# Mutating a minibinder against phosphoribosylglycinamide formyltransferase

The target is a bacterial phosphoribosylglycinamide formyltransferase.

Target sequence: MKKIAVFGSGNGSNFEAIAEYFQDRNDIKFVCISDKKDAFILERAKRLGIENYYVPFTNTLDFLKKNDFYLAVLAGYMRILPKEIVEYIKIINIHPSLLPDFKGMDAIKQAYEAGVEVTGVTVHYIDEGVDTGPVIAQVPVSIQVGMSLEQLEESVHKAEHQLYPQVIDHLLFNKIF

Starting binder sequence: MSAIEKQQRMLLRRLRQAKKDGDEKATKSLETQIYLQLVNMESNEEYQDVFEKYKPEFLRIRQ

In silico complex, binder last:
């Protein structure tokens, strides 16, 4: 059984997509963690029957050391993790662009306003930088002529929900066709 | 040529080069990236032609 920490600060839609993908699996267990006491990701975890905790940011490393996690997965986690945590455990993140394009906040809006025809989703390892760790997977998302920003956001989030569980499954179990 | 096809071709070219160079770390990383893109294409009707074109090439190179 592989125990996976999922970190989020807000809505947690990617966490729910992950949980649903693995719902019938008995070889993996998730623990949902938030640095925000009232984050909706914790309510999603409770509704899904998934072990969950409010862990203040400063307590993160101690929490990880008391638990035997195989991998940390960021799903809308807004904190920048310090070097000591990055060196302690493998961490992956999902970003709504084709990195290295459109780093940082509001990446979907950045791509939309730049007028590009294609954006996408990237899953990558966390290193000490912002959006700079090695890429694990990318998928493109087309920006159609006349598409609204809201429509693009919906398309990108759908791509995230599809990609992120597949990345986790592959990394943990070496799934190939 | 679509963006996904251009990306898949670029990744496969880099995979062939990494294997030729004996770069095991790059080979593993590129295989992971190509596999996950192919899984995305397989589940999307729009990309079926690209999927069918490049899946056999990927499997051949990987061996």
């Amino acid at each position: 059984m592989k125990k996976i920490a999922v970190f989020g600060s807000g809505n947690g839609s990617n966490f729910e997509a992950i949980a649903e993908y693995f719902q019938d699996r008995n070889d993996i267990k998730f623990v949902c963690i938030s640095d925000k006491k009232d984050a909706f990701i914790l309510e999603r975890a409770k509704r899904l029957g998934i072990e969950n905790y409010y862990v203040p940011f400063t307590n993160t490393l101690d929490f990880l050391k008391k638990n035997d996690f195989y991998l940390a997965v960021l799903a809308g986690y807004m904190r920048i993790l310090p070097k000591e945590i990055v060196e302690y455990i493998k961490i992956i993140n999902i970003h709504p662009s084709l990195l290295p394009d459109f780093k940082g906040m509001d990446a979907i809006k950045q791509a939309y306003e730049a007028g590009v025809e294609v954006t996408g989703v990237t899953v990558h390892y966390i290193d000490e930088g912002v959006d700079t760790g090695p890429v694990i997977a990318q998928v493109p998302v087309s920006i159609q002529v006349g598409m609204s920003l809201e429509q693009l956001e919906e398309s990108v989030h759908k791509a995230e929900h599809q990609l992120y569980p597949q990345v986790i499954d592959h990394l943990l179990f070496n799934k190939i066709f | 040529m679509s963006a996904i096809e251009k990306q898949q071709r670029m990744l496969l070219r880099r995979l062939r080069q990494a294997k030729k160079d004996g770069d095991e770390k790059a080979t593993k990383s590129l295989e992971t990236q190509i596999y996950l893109q192919l899984v995305n294409m397989e589940s999307n009707e729009e990309y079926q032609d690209v999927f069918e074109k490049y899946k056999p090439e990927f499997l051949r190179i990987r061996q």

All structures and binding outcomes described here are computational predictions, and none has been measured.

## Step 1: Positions 38 and 55

The starting binder, our first working design, receives two mutations: L to Y at position 38 in helix 2, and K to N at position 55 in helix 3. Both original side chains rest against target F177.

The pair scores below the working design and is dropped. Neither new residue keeps a steady hold on the target, and binder Y35 loses its contacts with target K175. New packing by binder Q37 and N40 apparently cannot make up for the looser fit around F177.

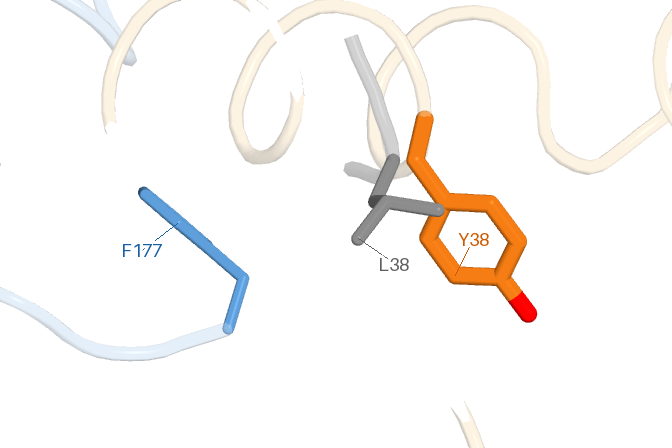
L to Y at position 38 beside target F177, with the old side chain in gray, the new one in orange and target residues in blue. Throughout, dashed lines are the polar contacts of just the one model drawn; the text counts only contacts that most of the models share.

## Step 2: Positions 4 and 36

This step combines I to L at position 4 with L to W at position 36. Binder I4, in helix 1, touches target P140, while L36, in helix 2, lies against target A137, Q166 and V167.

The combination is computed to be strongly unfavorable and is discarded. No reliable binding arrangement emerges. Tryptophan may be too bulky for the space leucine fills, although the mutation at position 4 could also contribute.

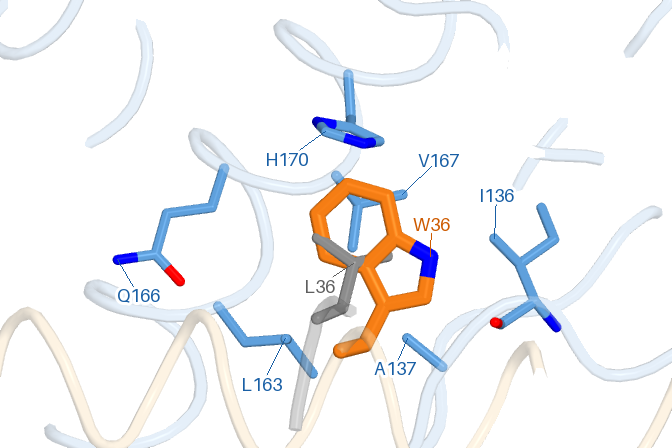
L to W at position 36, among target residues including A137, Q166 and V167.

## Step 3: Positions 39 and 55

Next come V to N at position 39 and K to N at position 55. Binder V39, in helix 2, meets target Q166 and F177, and K55 also touches F177.

These mutations are predicted to diminish binding, so the working design stands. N39 only grazes Q166, N55 makes no lasting contact, and binder L38 loses F177 too. Short, polar asparagines probably cover an aromatic ring less well than valine and the hydrocarbon stem of lysine.

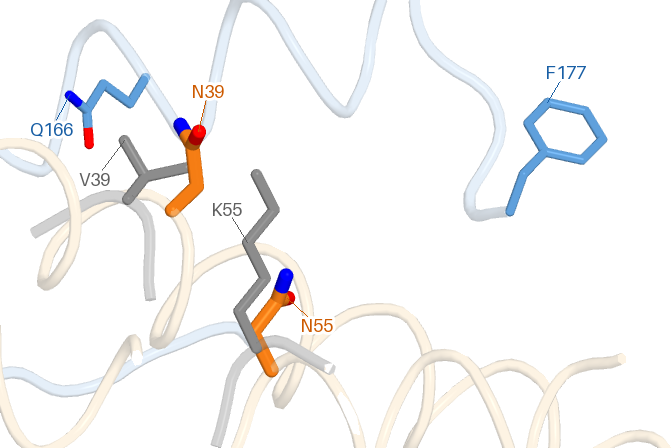
V to N at position 39 and K to N at position 55, with target Q166 and F177.

## Step 4: Positions 42 and 55

E to F at position 42, in helix 2, accompanies K to M at position 55. Binder E42 just brushes target F177, the residue that K55 leans on.

The variant scores far below the working design and is set aside. Its placement on the target is uncertain, so contacts cannot explain the loss. Simply adding hydrophobic groups near F177 seems insufficient.

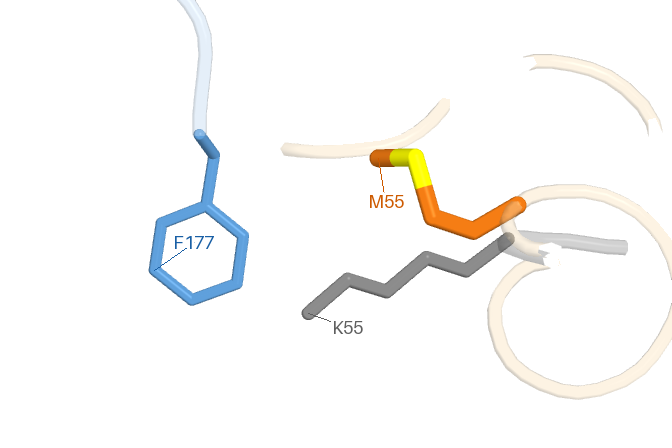
K to M at position 55, beside target F177.

## Step 5: Positions 3 and 32

The mutations are A to P at position 3 and T to V at position 32. Binder A3, at the start of helix 1, touches target V118. T32, in helix 2, both contacts and hydrogen-bonds to target H170.

The pair is computed to be favorable and enters the working design. P3 reaches target P140 as well as V118, and V32 stays against H170 without the hydrogen bond. Binder N40 and S43 gain hydrogen bonds to target Q166, while L36 trades Q166 for target I136. Proline is often tolerated in a helix's first turn, and valine preserves threonine's shape, so the pair may add nonpolar contact with little strain. Neither mutation can be credited alone.

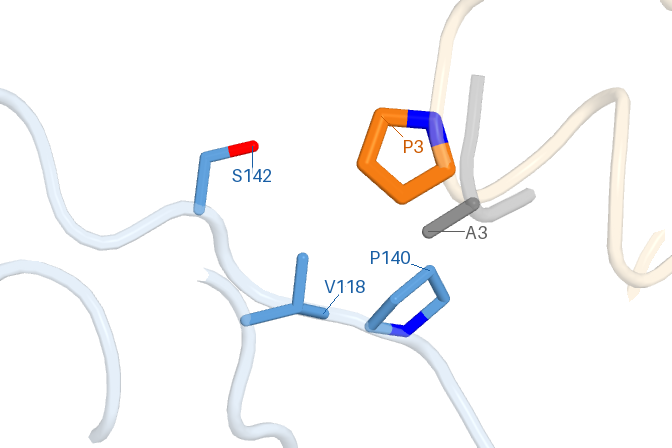
A to P at position 3, with target V118, P140 and S142.

## Step 6: Positions 35 and 55

With P3 and V32 in place, Y to F at position 35 is paired with K to M at position 55. Binder Y35, in helix 2, nestles among target H170, K175, I176 and F177 and hydrogen-bonds to the K175 backbone. K55 adjoins F177.

Predicted binding diminishes sharply, and neither mutation is kept. The model finds no dependable complex. Phenylalanine lacks the hydroxyl that presumably makes the backbone bond, but M55 also appears in step 4 and may share the blame.

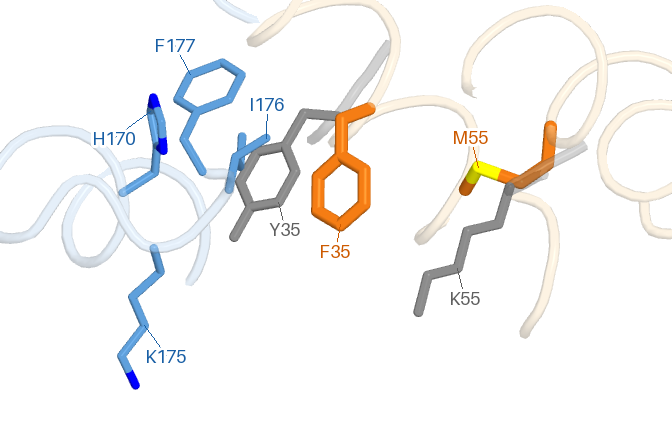
Y to F at position 35 and K to M at position 55, with target H170, K175, I176 and F177.

## Step 7: Position 33

A single mutation follows, Q to L at position 33. This helix 2 glutamine has only glancing contact with target V135 and I136.

Leucine scores far below glutamine, which is retained. The binder can no longer be placed with confidence, and the slight original contacts do not explain so large an effect.

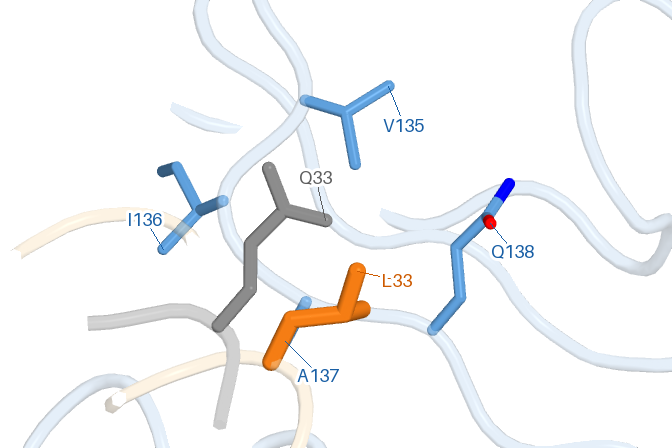
Q to L at position 33, near target V135, I136, A137 and Q138.

## Step 8: Position 32

V to Y at position 32 puts an aromatic ring where the binder's valine meets target H170.

The mutation is computed to be highly unfavorable, and V32 stays. No well-defined bound structure results. Since threonine and valine both fit here, tyrosine plausibly crowds the target surface.

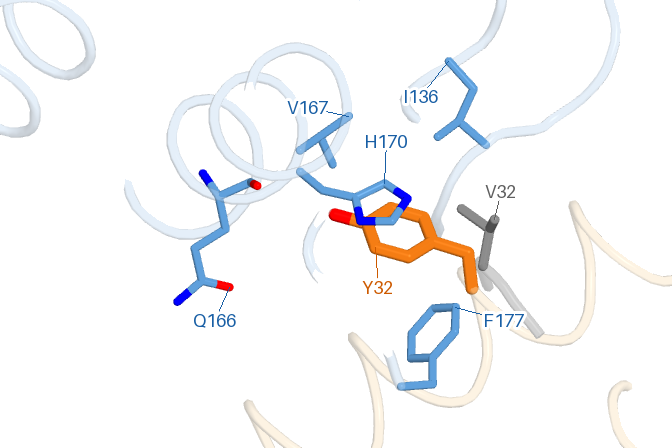
V to Y at position 32, with target residues including I136, V167 and H170.

## Step 9: Position 32

V to L at position 32 keeps the side chain facing target H170 aliphatic and adds one carbon.

This variant scores far below the working design and is rejected. Its binding geometry is unresolved. Hydrophobicity alone appears inadequate: the site may need a compact residue branched at the beta carbon, as valine and threonine are.

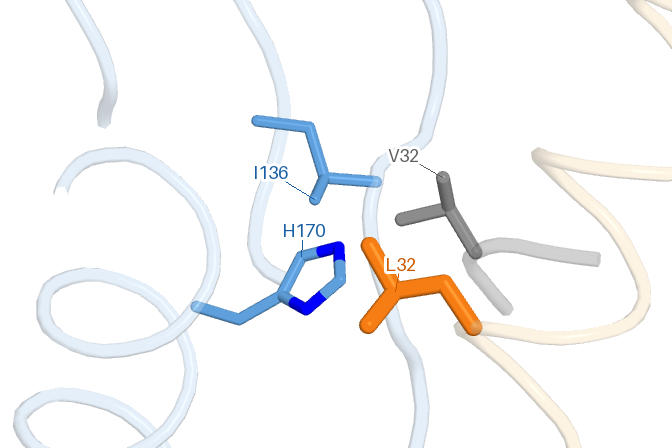
V to L at position 32, beside target I136 and H170.

## Step 10: Positions 40 and 43

Helix 2 receives N to D at position 40 and S to Q at position 43. Both original residues hydrogen-bond to target Q166, and N40 also touches target V139.

Together they are predicted to diminish binding greatly and are not carried forward. The resulting complex is too uncertain to interpret. Aspartate may bring charge against nonpolar V139, or the longer glutamine may disturb the bonding to Q166.

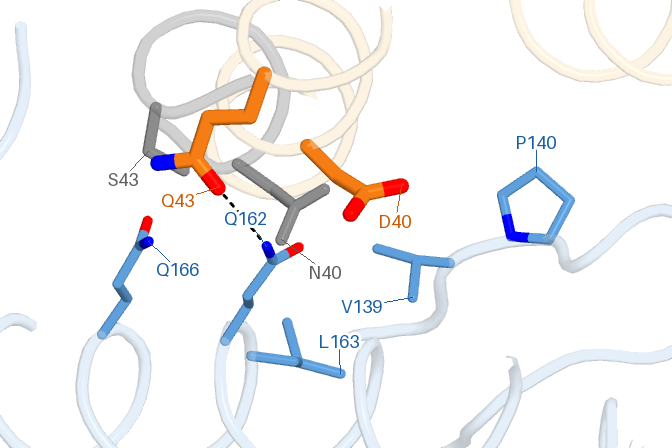
N to D at position 40 and S to Q at position 43, with target residues including V139 and Q166.

## Step 11: Positions 32 and 58

Here V to K at position 32 joins F to R at position 58. Binder V32 contacts target H170, and F58, in helix 3, covers target I176 and F177.

The computed effect is very unfavorable, leaving the working design unchanged. No trustworthy orientation is found. Each mutation puts a long, charged side chain in place of a nonpolar contact, and either could be costly to bury.

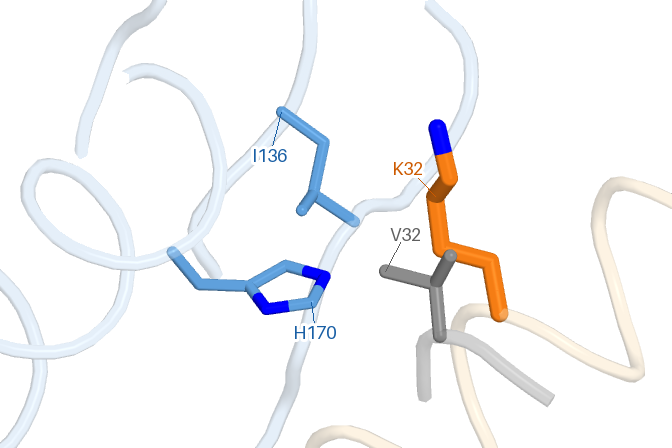
V to K at position 32, near target I136 and H170.

## Step 12: Positions 44 and 51

N to G at position 44 is made together with F to I at position 51. Binder N44, in a loop, hydrogen-bonds to target Q162. F51, in helix 3, has no persistent target contact in the current working design.

The pair scores far lower and is abandoned. Where this variant would sit is unclear. Glycine removes a hydrogen-bonding side chain and may loosen the loop, while isoleucine might upset the binder's own packing.

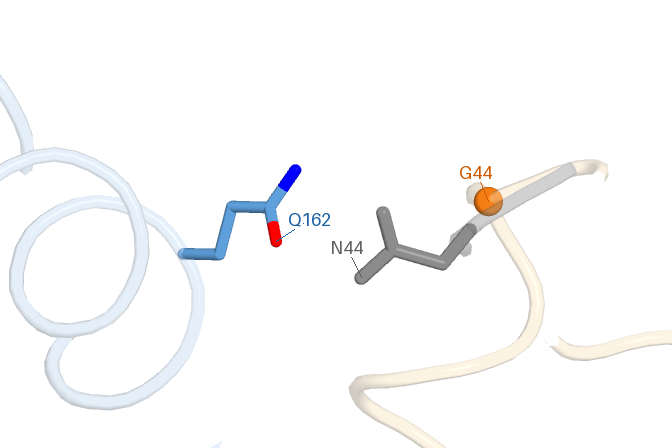
N to G at position 44 near target Q162, with the variant superimposed on the earlier design's pose.

## Step 13: Positions 29 and 59

This step makes S to F at position 29, in helix 2, and L to V at position 59, in helix 3. S29 scarcely reaches target V135, whereas L59 sits against target F177.

Binding is predicted to fall steeply, so both original residues remain. The model cannot settle on a placement. Phenylalanine might clash near V135, or the shorter valine might fall short of F177.

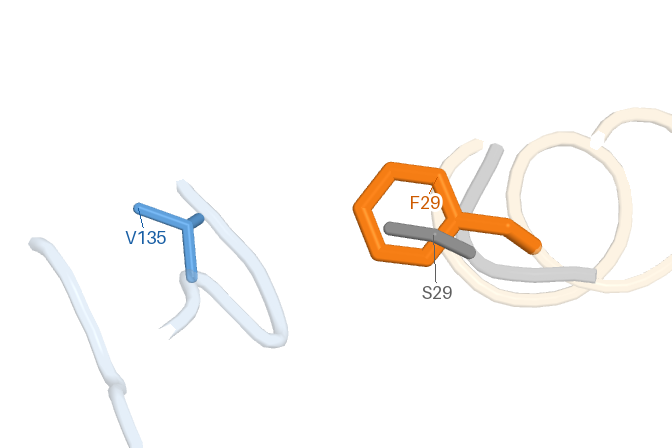
S to F at position 29, beside target V135.

## Step 14: Positions 36 and 38

Two helix 2 leucines change: L to I at position 36 and L to F at position 38. L36 now touches target I136, A137, V167 and H170, and L38 touches target F177.

The variant scores far below the working design and is dropped. It yields no convincing interface. Both replacements remain hydrophobic, which suggests that shape matters at one or both sites.

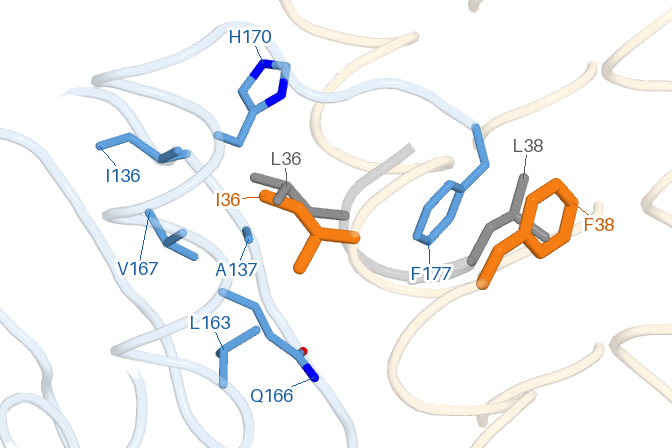
L to I at position 36 and L to F at position 38, with target residues including A137, V167, H170 and F177.

## Step 15: Positions 39 and 55

V to H at position 39 is combined with K to L at position 55. Binder V39 lies against target Q166, and K55 against target F177.

These mutations are computed to be strongly unfavorable and are discarded. New contacts cannot be assigned reliably. Histidine may be too large or polar for the valine site, and leucine may lack lysine's reach.

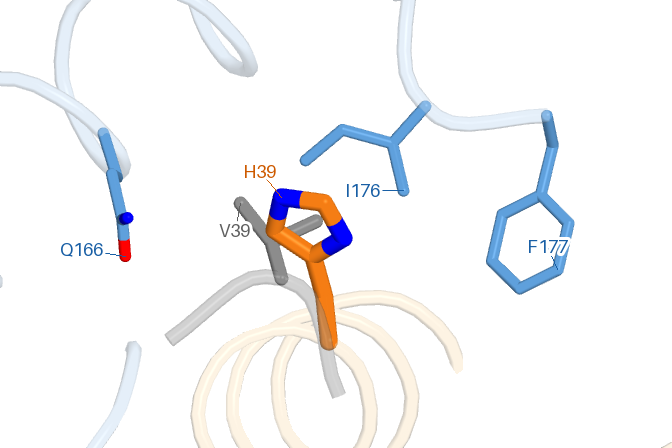
V to H at position 39, with target Q166, I176 and F177.

## Step 16: Position 44

N to Y at position 44 replaces only the binder loop residue that hydrogen-bonds to target Q162.

Tyrosine is predicted to diminish binding severely, so N44 stays. The bound arrangement is again in doubt. Loss of the asparagine's hydrogen bond is a plausible cause that would also fit the glycine variant in step 12.

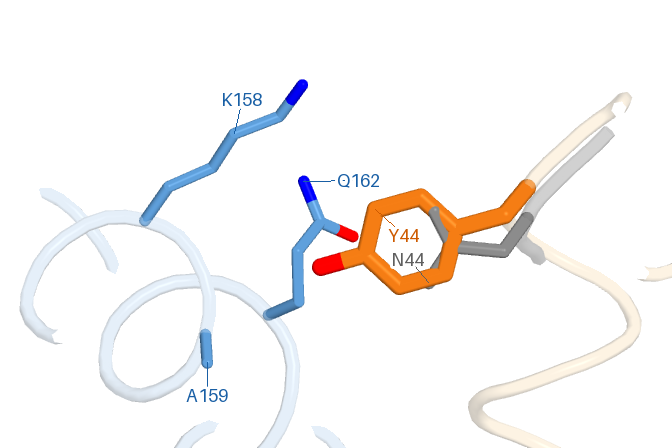
N to Y at position 44, near target K158, A159 and Q162.

## Step 17: Position 40

The mutation is N to F at position 40. The binder's asparagine touches target V139 and hydrogen-bonds to target Q166.

Phenylalanine is predicted to boost binding greatly and joins the working design. It keeps V139 and adds target A159, Q162 and L163, bridging a strand and a helix. The hydrogen bond disappears, as do the contacts of binder V32 with target H170 and binder L36 with target I136. Filling this largely nonpolar patch probably outweighs those losses, a reading consistent with the aspartate variant in step 10.

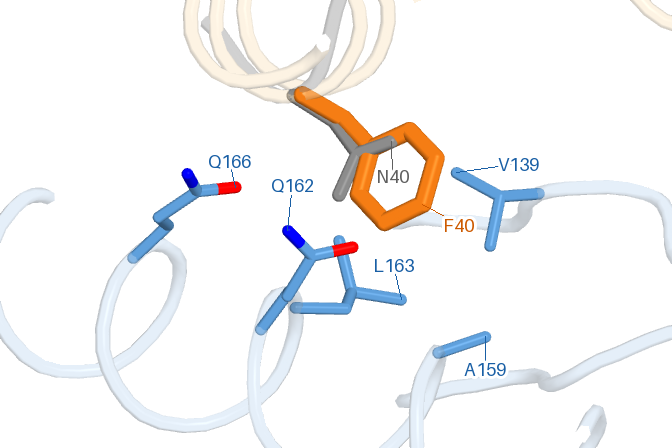
N to F at position 40, among target V139, A159, Q162, L163 and Q166.

## Step 18: Position 58

On the design carrying F40, F to I at position 58 exchanges the binder ring that lies against target I176 and F177 for a branched aliphatic group.

The variant scores below the working design, and F58 is kept. I58 makes no stable target contact, binder K55 loses F177, and binder R62 loses I176. The larger ring seems to help hold helix 3 against this loop.

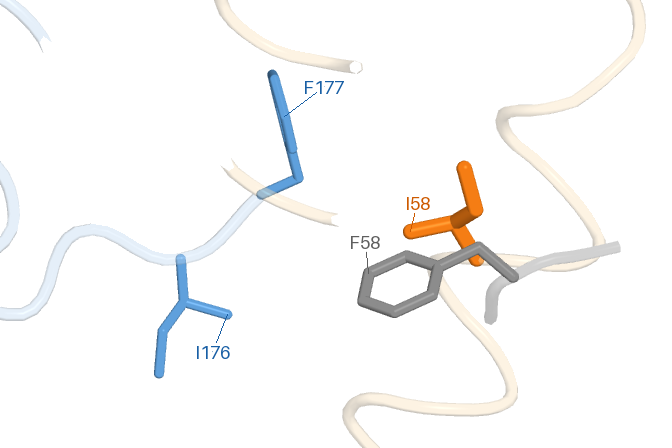
F to I at position 58, beside target I176 and F177.

## The resulting design and what the target favors

The best design comes from step 17 and scores far above the start. It carries A to P at position 3, T to V at position 32 and N to F at position 40, and its interface is predicted with confidence.

Final binder sequence: MSPIEKQQRMLLRRLRQAKKDGDEKATKSLEVQIYLQLVFMESNEEYQDVFEKYKPEFLRIRQ

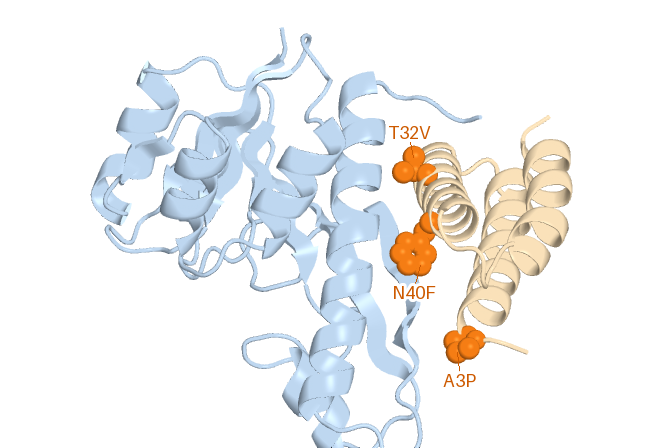
The whole final complex, with the target in pale blue, the binder in pale orange and side chains that differ from the start as orange spheres.

The predictions favor well-fitted nonpolar side chains along binder helix 2. The clearest case is phenylalanine at position 40, against target V139, A159, Q162 and L163. Nearby, binder L36 covers target A137, V167 and H170, and V39 meets target Q166. The target's terminal loop, especially F177, is enclosed by binder Y35, L38, F51, K55 and F58, with the aromatic ring preferred to isoleucine at position 58. In helix 1, P3, I4 and Q7 gather around target P140.

The favored design also keeps hydrogen bonds from binder Y35 and Q37 to the target backbone, from S43 to target Q166, and from N44 to target Q162.

The predictions argue against residues larger than valine at position 32, leucine at position 33 and tyrosine at position 44. More tentatively, because the evidence comes from paired mutations, they discourage negative charge at position 40, polar residues at position 39, and replacing L36, L38 or K55. Added hydrophobic surface appears to help only where its shape matches the target.